# Designing a minibinder against an IS200/IS605 transposase

How do you hold on to a surface that is partly oily, partly bare backbone and partly charged? That is the problem at this site on a bacterial IS200/IS605 family transposase, where strands rich in glycine, alanine and aromatic residues lie beside charged helices and loops. Every structure and binding outcome here is computed rather than measured.

The target: MNSHIQVYLHLVWGTWNRDEIILPSFERELWGELRNLVEKQGCRLLALGGTGNHVHLLVQFNATQTIADFVQILKGGSSIWVNEKVRPNLFFKWQGAYGAFSVGHREVPEIIGYIKKQKQHHANGTTTVGYETTNN

Our starting binder, 73 residues long: EPPPLDSVLEEVRYRGFTIELHDGNVIVRLPDGGAVEIVDFDDADLSDEERLEAAKDILDMTPDFLRARARRR

Structure prediction before any mutation:
């Protein structure tokens, strides 16, 4: 086994113009693709959640690449995937910015809880529902 | 480490954070001198004003505990 640098990043970004385009009909598939993109870059996804207009990830980040490159693959890859494979008529687009916040090891459980509650805190009578935030 | 202060074009206080506008970047700092949070723009020809507004939008999506951490620390 290799030693891992334990850098935890809370990532957040929204859809272009905060449009409600992360539809329940493909949200689970989008989360799965984001997980795949995180893991393909050698990082570990600890939590993922969001609403129809934004997403939160908690990632154990491997410091062998820049955060900007890492996020560019997540946002660019998932946008292409939705537009080409899932909903080509939706014109899915992320905003051009993201937030990346360092997280101390002791704060990890609190942030996981926050991410898991995104739909509960932002539910307004739409079709949004809670989603699993961790898988083995 | 945070970027050098000599590259800061503008500072804005927002919700207990300090947003620093750098040439081509936006940096968010906690008031207690803690972690440096980076809001990076990856593909947009945004003006500095648009970048500041995007940073505020992202901070509005951040957890309240980061704001509490900033106030308490």
């Amino acid at each position: 086994m290799n030693s891992h640098i334990q850098v935890y990043l809370h990532l957040v970004w929204g859809t272009w113009n905060r449009d409600e385009i992360i539809l329940p009909s493909f949200e689970r598939e989008l989360w799965g693709e984001l997980r795949n993109l995180v893991e393909k870059q050698g990082c570990r996804l600890l939590a993922l959640g969001g609403t129809g207009n934004h997403v939160h990830l908690l990632v154990q980040f491997n410091a062998t690449q820049t955060i900007a490159d890492f996020v560019q693959i997540l946002k660019g890859g998932s946008s292409i995937w939705v537009n080409e494979k899932v909903r080509p008529n939706l014109f899915f687009k992320w905003q051009g910015a993201y937030g990346a916040f360092s997280v101390g090891h002791r704060e990890v459980p609190e942030i996981i809880g926050y991410i898991k509650k995104q739909k509960q805190h932002h539910a307004n009578g739409t079709t949004t529902v809670g989603y699993e935030t961790t898988n083995n | 480490e945070p970027p050098p202060l000599d590259s800061v074009l503008e500072e804005v206080r927002y919700r207990g954070f300090t947003i620093e506008l750098h040439d081509g970047n936006v940096i968010v700092r906690l008031p207690d001198g803690g972690a440096v949070e980076i809001v990076d723009f990856d593909d947009a020809d945004l003006s500095d004003e648009e970048r500041l507004e995007a940073a505020k939008d992202i901070l509005d999506m951040t957890p309240d505990f980061l704001r509490a951490r900033a106030r308490r620390r």

Each round makes replacements in the parent, the best design so far, and is judged against it.

## Round 1: I58F and P63M

We begin with I58F in the binder's first helix and P63M in the following loop. I58 rests against target V12 and Y98, and P63 against target H10 and Y114. Predicted affinity is lower, and the model cannot place the variant reliably. Either larger side chain may crowd the interface.

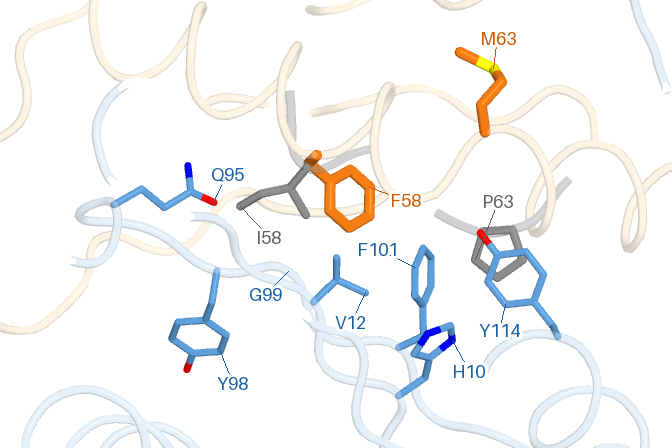
I58F and P63M near target H10, V12, Y98 and Y114, with old side chains gray, new ones orange and target residues blue. Each close-up shows one of several predicted models, with close polar atoms joined by dashes; a bond that most other predictions lack is treated as absent in the text.

## Round 2: F41L and I58T

F41L alters a residue in the binder's fourth strand that only grazes target G96, while I58T changes the isoleucine lying on target V12 and Y98. This variant is far less likely to bind, by the model, and has no dependable pose. Both replacements remove hydrophobic surface, and we cannot yet separate them.

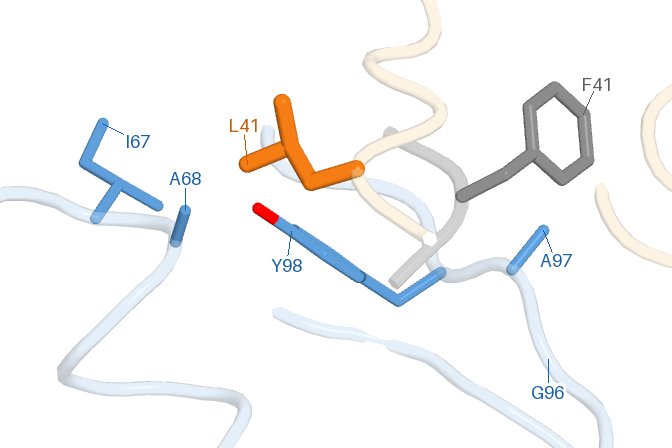
F41L beside target G96, A97 and Y98.

## Round 3: I38V and D57S

Strand residue I38 brushes target Y98 and G99, and helix residue D57 forms a salt bridge with target R18. Together, I38V and D57S are predicted to destabilize the complex, leaving its geometry uncertain. Serine cannot supply the charge for that bridge, though the shorter valine may also matter.

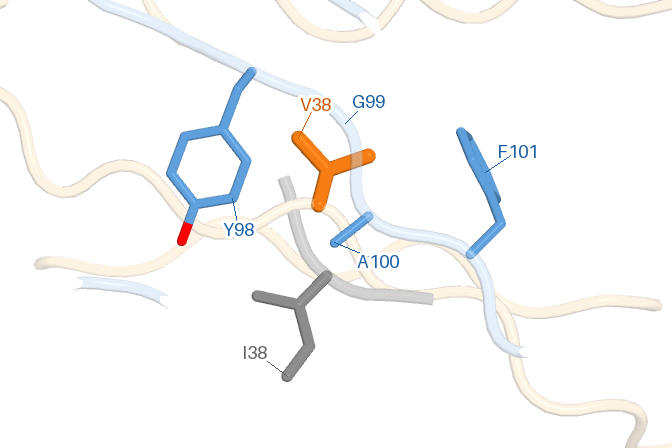
I38V, laid onto the parent's pose, with target Y98, G99, A100 and F101.

## Round 4: I58T

Now we take I58T alone, again at the contact with target V12 and Y98. Predicted affinity is much lower, with no reliable placement. So this replacement by itself could account for round 2. Threonine branches like isoleucine, but is smaller and brings a hydroxyl to what appears to be an oily seat.

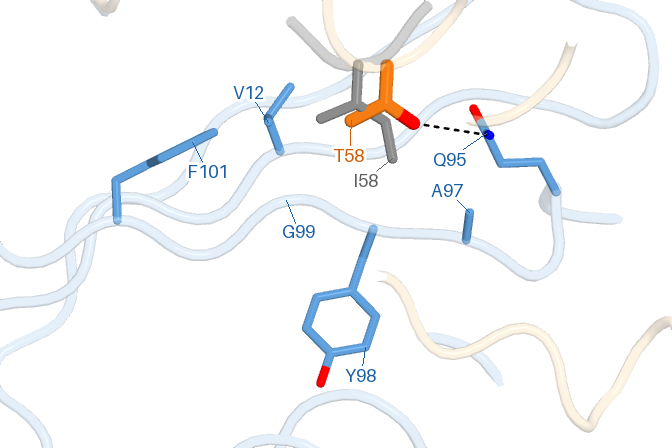
I58T among target V12, A97, Y98 and G99.

## Round 5: V39Y and R69Q

V39Y replaces a strand residue that leans on target Y98. R69Q, in the second helix, replaces one that just reaches target S102 and E107. The model finds binding less likely and settles on no clear pose. Tyrosine may be too bulky, or the positive charge may be missed.

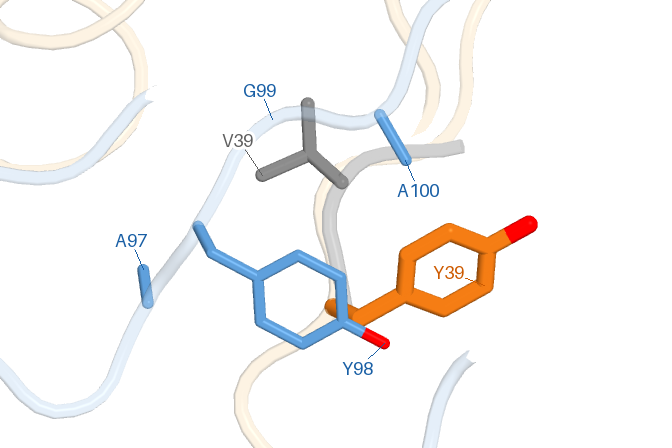
V39Y beside target A97, Y98 and G99.

## Round 6: E37F and R69H

Strand residue E37 hardly meets target A100, and R69 is at the fringe of target S102 and E107. With E37F and R69H, predicted affinity is essentially unchanged, so the parent stays.

F37 covers target G99, A100 and F101, and H69 hydrogen-bonds to the backbone of target S102. Elsewhere, binder D60 pairs with target R18, M61 reaches target G14, and F65 meets target H10. The contacts do not explain why these additions bring no benefit.

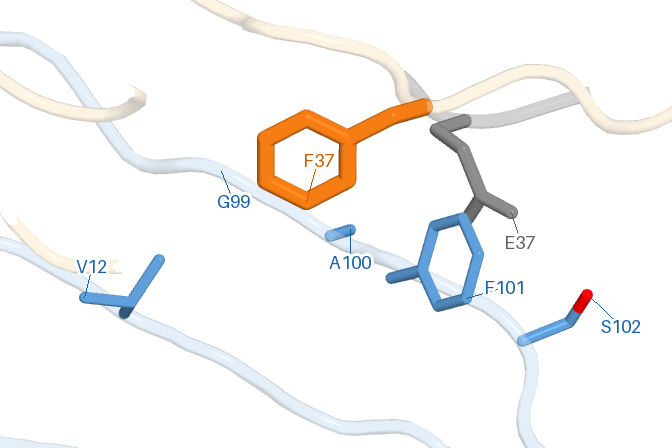
E37F near target G99, A100 and F101.

## Round 7: V39I and I58G

Both V39 and I58 touch target Y98, and I58 also touches target V12. V39I with I58G is predicted to destabilize the complex severely, and no trustworthy pose emerges. Glycine removes a side chain and tends to weaken helices. Given round 4, it is the likelier cause.

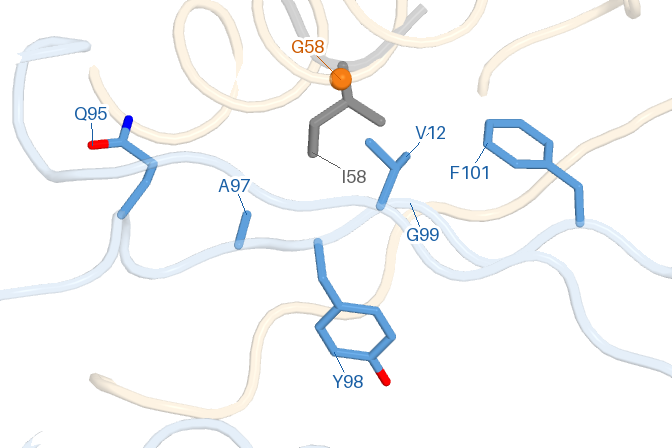
I58G with target V12, A97, Y98 and G99.

## Round 8: E37M and A54L

E37M changes the glutamate skimming target A100, and A54L a first-helix alanine that scarcely reaches target Q95 and A97. Predicted affinity is higher, and this becomes the parent.

M37 lies across target G99 and F101, and L54 sits on target A97. Binder I58, M61 and F65 pick up target G99, G14 and H10 respectively, while T62 leaves target F101. Covering the target strand with nonpolar side chains probably helps, though the pair shares the credit.

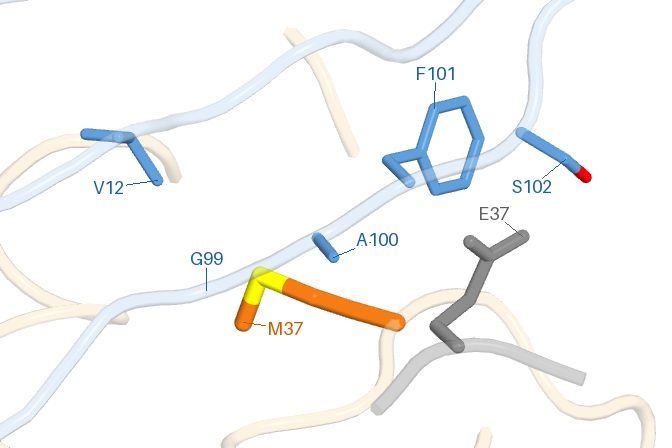
E37M near target G99, A100 and F101.

## Round 9: M37F and D64L

M37 touches target G99 and F101, while loop residue D64 has no lasting partner. After M37F and D64L, the design is much less likely to bind, by the model, and its placement is unresolved. Phenylalanine was tolerated at 37 in round 6, so suspicion falls on leucine in the loop, although the parent has changed since then.

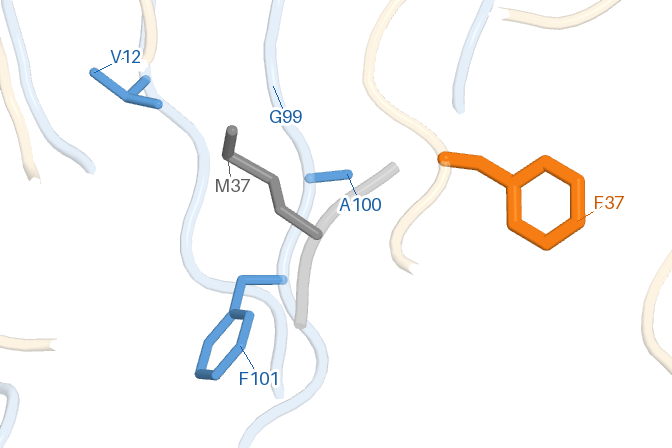
M37F, laid onto the parent's pose, near target G99, A100 and F101.

## Round 10: D40G

Strand residue D40 meets target Y98 through a backbone-to-backbone hydrogen bond, a further hydrogen bond and packing. D40G is predicted to stabilize the complex, and we carry it forward.

Only the backbone bond remains. Why would less contact help? Perhaps stripping water from a carboxylate here costs more than its contacts repay.

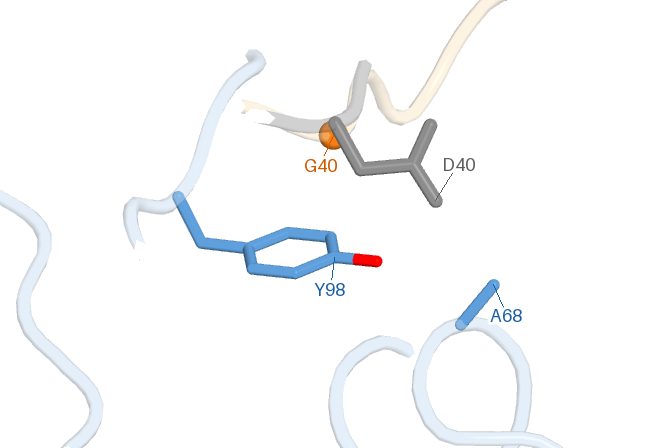
D40G with target A68 and Y98.

## Round 11: D64G and A68M

D64 now grazes target Y114, and A68, in the second helix, has no regular contact. D64G with A68M gives higher predicted affinity, and both enter the parent.

M68 reaches target E110 and Y114, while G64 stays peripheral. Backbone hydrogen bonds appear from binder T62 and P63 to target Y114, and from M61 to target H56. Binder L66 leaves target F101. Glycine may let the loop settle while methionine adds packing, but neither is tested alone.

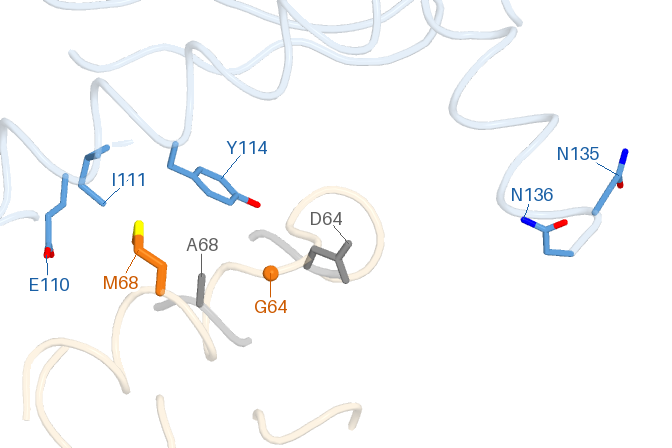
A68M and D64G near target E110, I111 and Y114.

## Round 12: G40A

G40A adds a methyl group where the binder's backbone bonds to that of target Y98. Predicted affinity holds about level, and we keep glycine. Alanine preserves the bond and touches Y98, suggesting that a small, uncharged residue suffices here.

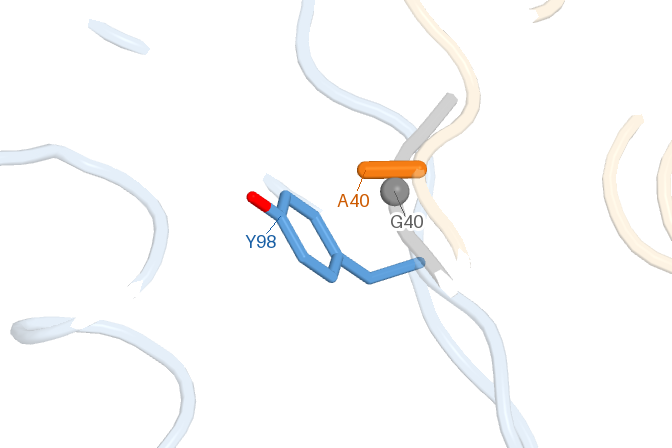
G40A beside target Y98.

## Round 13: M37Y and L54N

In the parent, M37 spans target G99, A100 and F101, and L54 rests on target A97. M37Y and L54N together are predicted to destabilize the complex.

Y37 retains only target F101. N54 still touches target A97 and hydrogen-bonds to target Q95, while binder R72 loses its packing against target E110. The new bond apparently does not compensate for poorer nonpolar coverage.

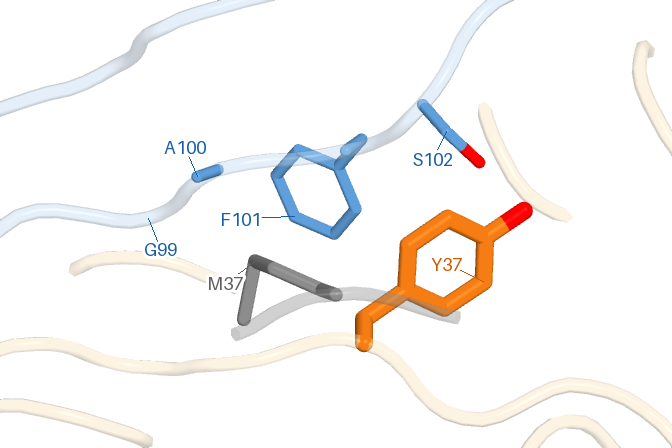
M37Y near target G99, A100 and F101.

## Round 14: F17L and P63L

F17, in the second strand, has no persistent target contact, while P63 makes a backbone hydrogen bond to target Y114. With F17L and P63L, the design is about as likely to bind, by the model, and the parent stands.

Neither leucine engages the target, and binder T62 also loses its bond to Y114. Binder M37 and I58 release target A100 and G99, but M61 and T62 gain target V12, and T62 regains target F101. These exchanges may roughly cancel.

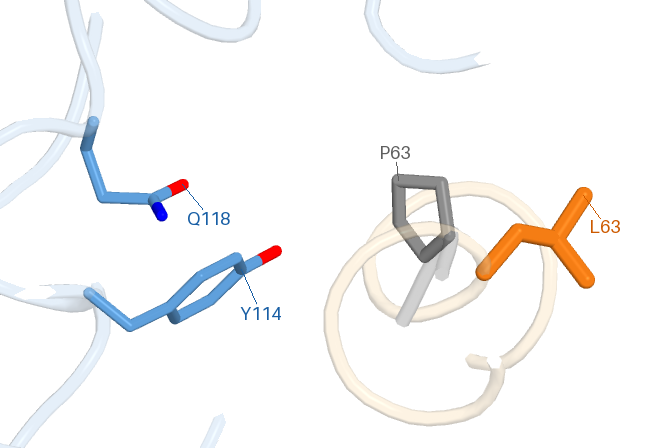
P63L near target Y114 and Q118.

## Round 15: D42V and R69D

Loop residue D42 forms a salt bridge with target K75, and both touches and backbone-bonds to target G96. R69 now pairs with target E107. D42V and R69D leave predicted affinity lower.

V42 keeps the backbone bond and contacts target Q72, G96 and Y98, but both salt bridges disappear, and D69 finds no partner. Binder T62 trades its bond to target Y114 for contact with target V12, while M37 and I58 lose target A100 and G99. Lost charge pairing is a plausible cause.

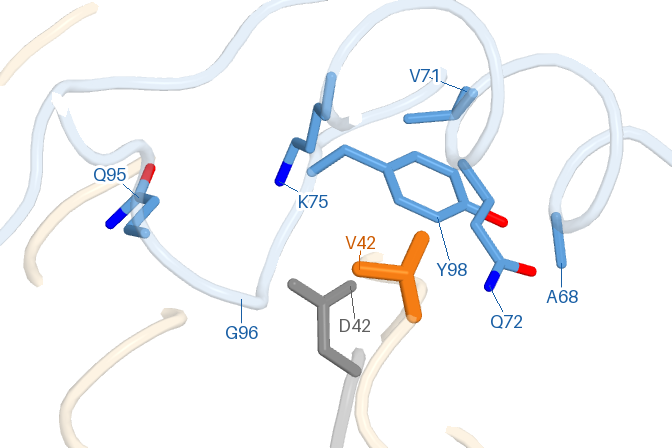
D42V among target Q72, K75, G96 and Y98.

## Round 16: F41L and M61P

F41 now rests on target A97. M61, in the first helix, contacts target G14 and H54 and makes a backbone hydrogen bond to target H56. F41L with M61P is predicted to destabilize the complex greatly, and the model offers no firm pose. Proline lacks methionine's reach and can distort a helix, but the smaller residue at 41 may contribute.

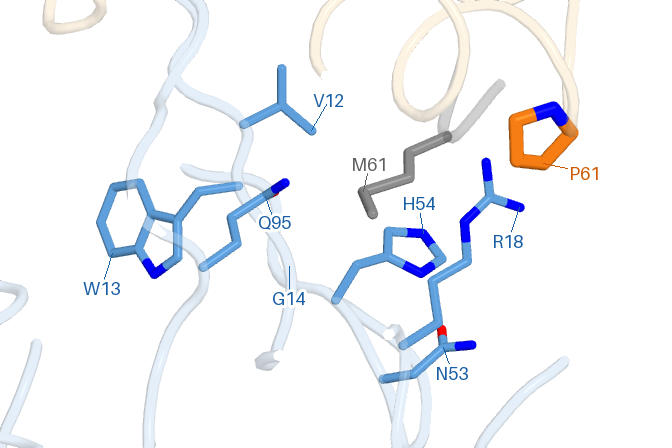
M61P, laid onto the parent's pose, near target W13, G14 and H54.

## Round 17: F41E and D60E

F41E replaces the ring on target A97, and D60E lengthens a first-helix residue that lies against target R18 in a salt bridge. Binding is less likely, by the model.

E41 only skims target G96 and A97, and E60 loses the bridge despite keeping its charge. The loss may reflect missing hydrophobic contact, mismatched side-chain length, or both.

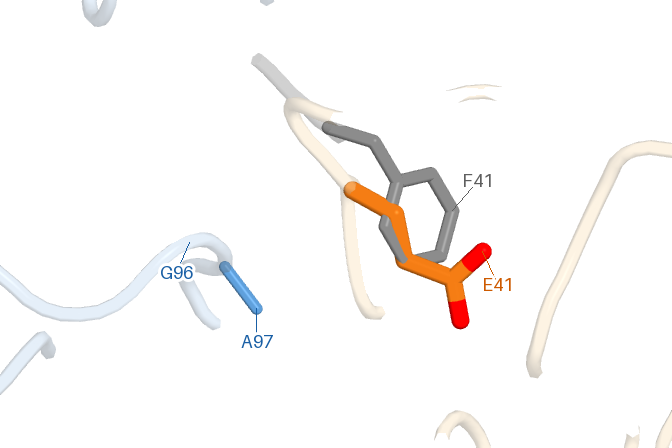
F41E beside target G96 and A97.

## Round 18: I38L and F41N

I38 bonds backbone to backbone with target A100, and F41 covers target A97. With I38L and F41N, predicted affinity is lower.

L38 keeps the bond, but N41 makes only glancing contact with target G96 and A97, and binder I58 loses target G99. Every variant lacking F41 has fared worse, suggesting the ring matters, although each carried another replacement.

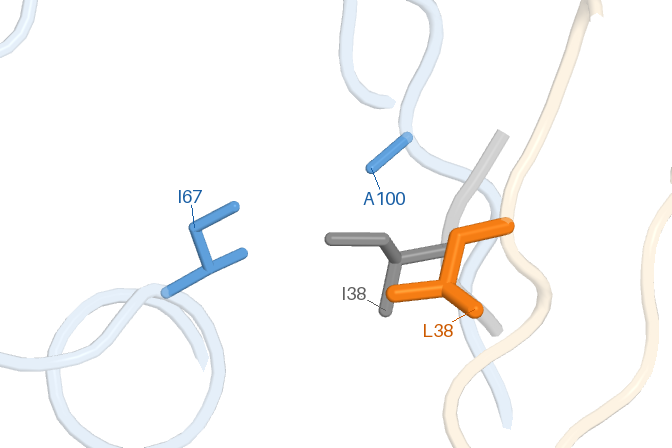
I38L with target I67 and A100.

## What this target wants

The best design comes from round 11 and carries E37M, D40G, A54L, D64G and A68M. It has much higher predicted affinity than the start, and a confidently modelled interface.

Its sequence: EPPPLDSVLEEVRYRGFTIELHDGNVIVRLPDGGAVMIVGFDDADLSDEERLELAKDILDMTPGFLRMRARRR

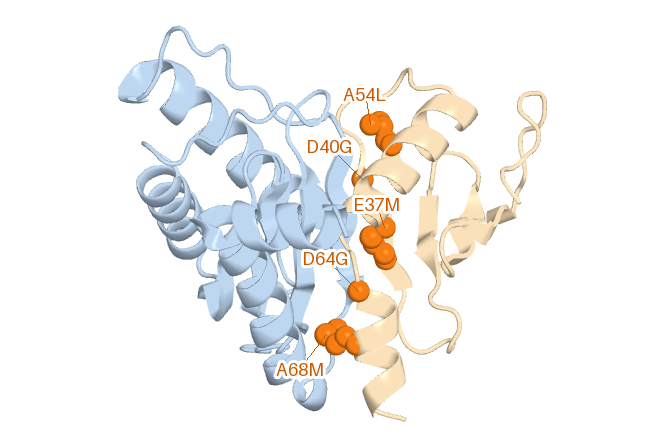
The final complex, with the target pale blue, the binder pale orange and side chains that differ from the start as orange spheres.

The predictions favor a binder that pairs backbone with the target, through I38, G40 and D42 to target A100, Y98 and G96, with a small, uncharged residue at 40. Around this pairing they favor nonpolar side chains: M37 over target G99 to F101, F41 and L54 on target A97, and I58 along target A97 to G99.

Further along, binder M61 sits against target G14 and H54, and a loop containing G64 offers backbone hydrogen bonds to target Y114, though those appear exchangeable. Binder F65 nestles among target H10, F101, I111 and Y114, with M68 on target E110 and Y114. Matched charges complete the modelled interface: binder D42 with target K75, D57 and D60 with target R18, R69 with target E107, and R72 with target E110.

The clearest things to avoid are threonine at 58 and aspartate at 40, each tested alone. From paired replacements, the predictions also caution against polar residues at 41 or 54, proline at 61, leucine at 64, and breaking the salt bridges.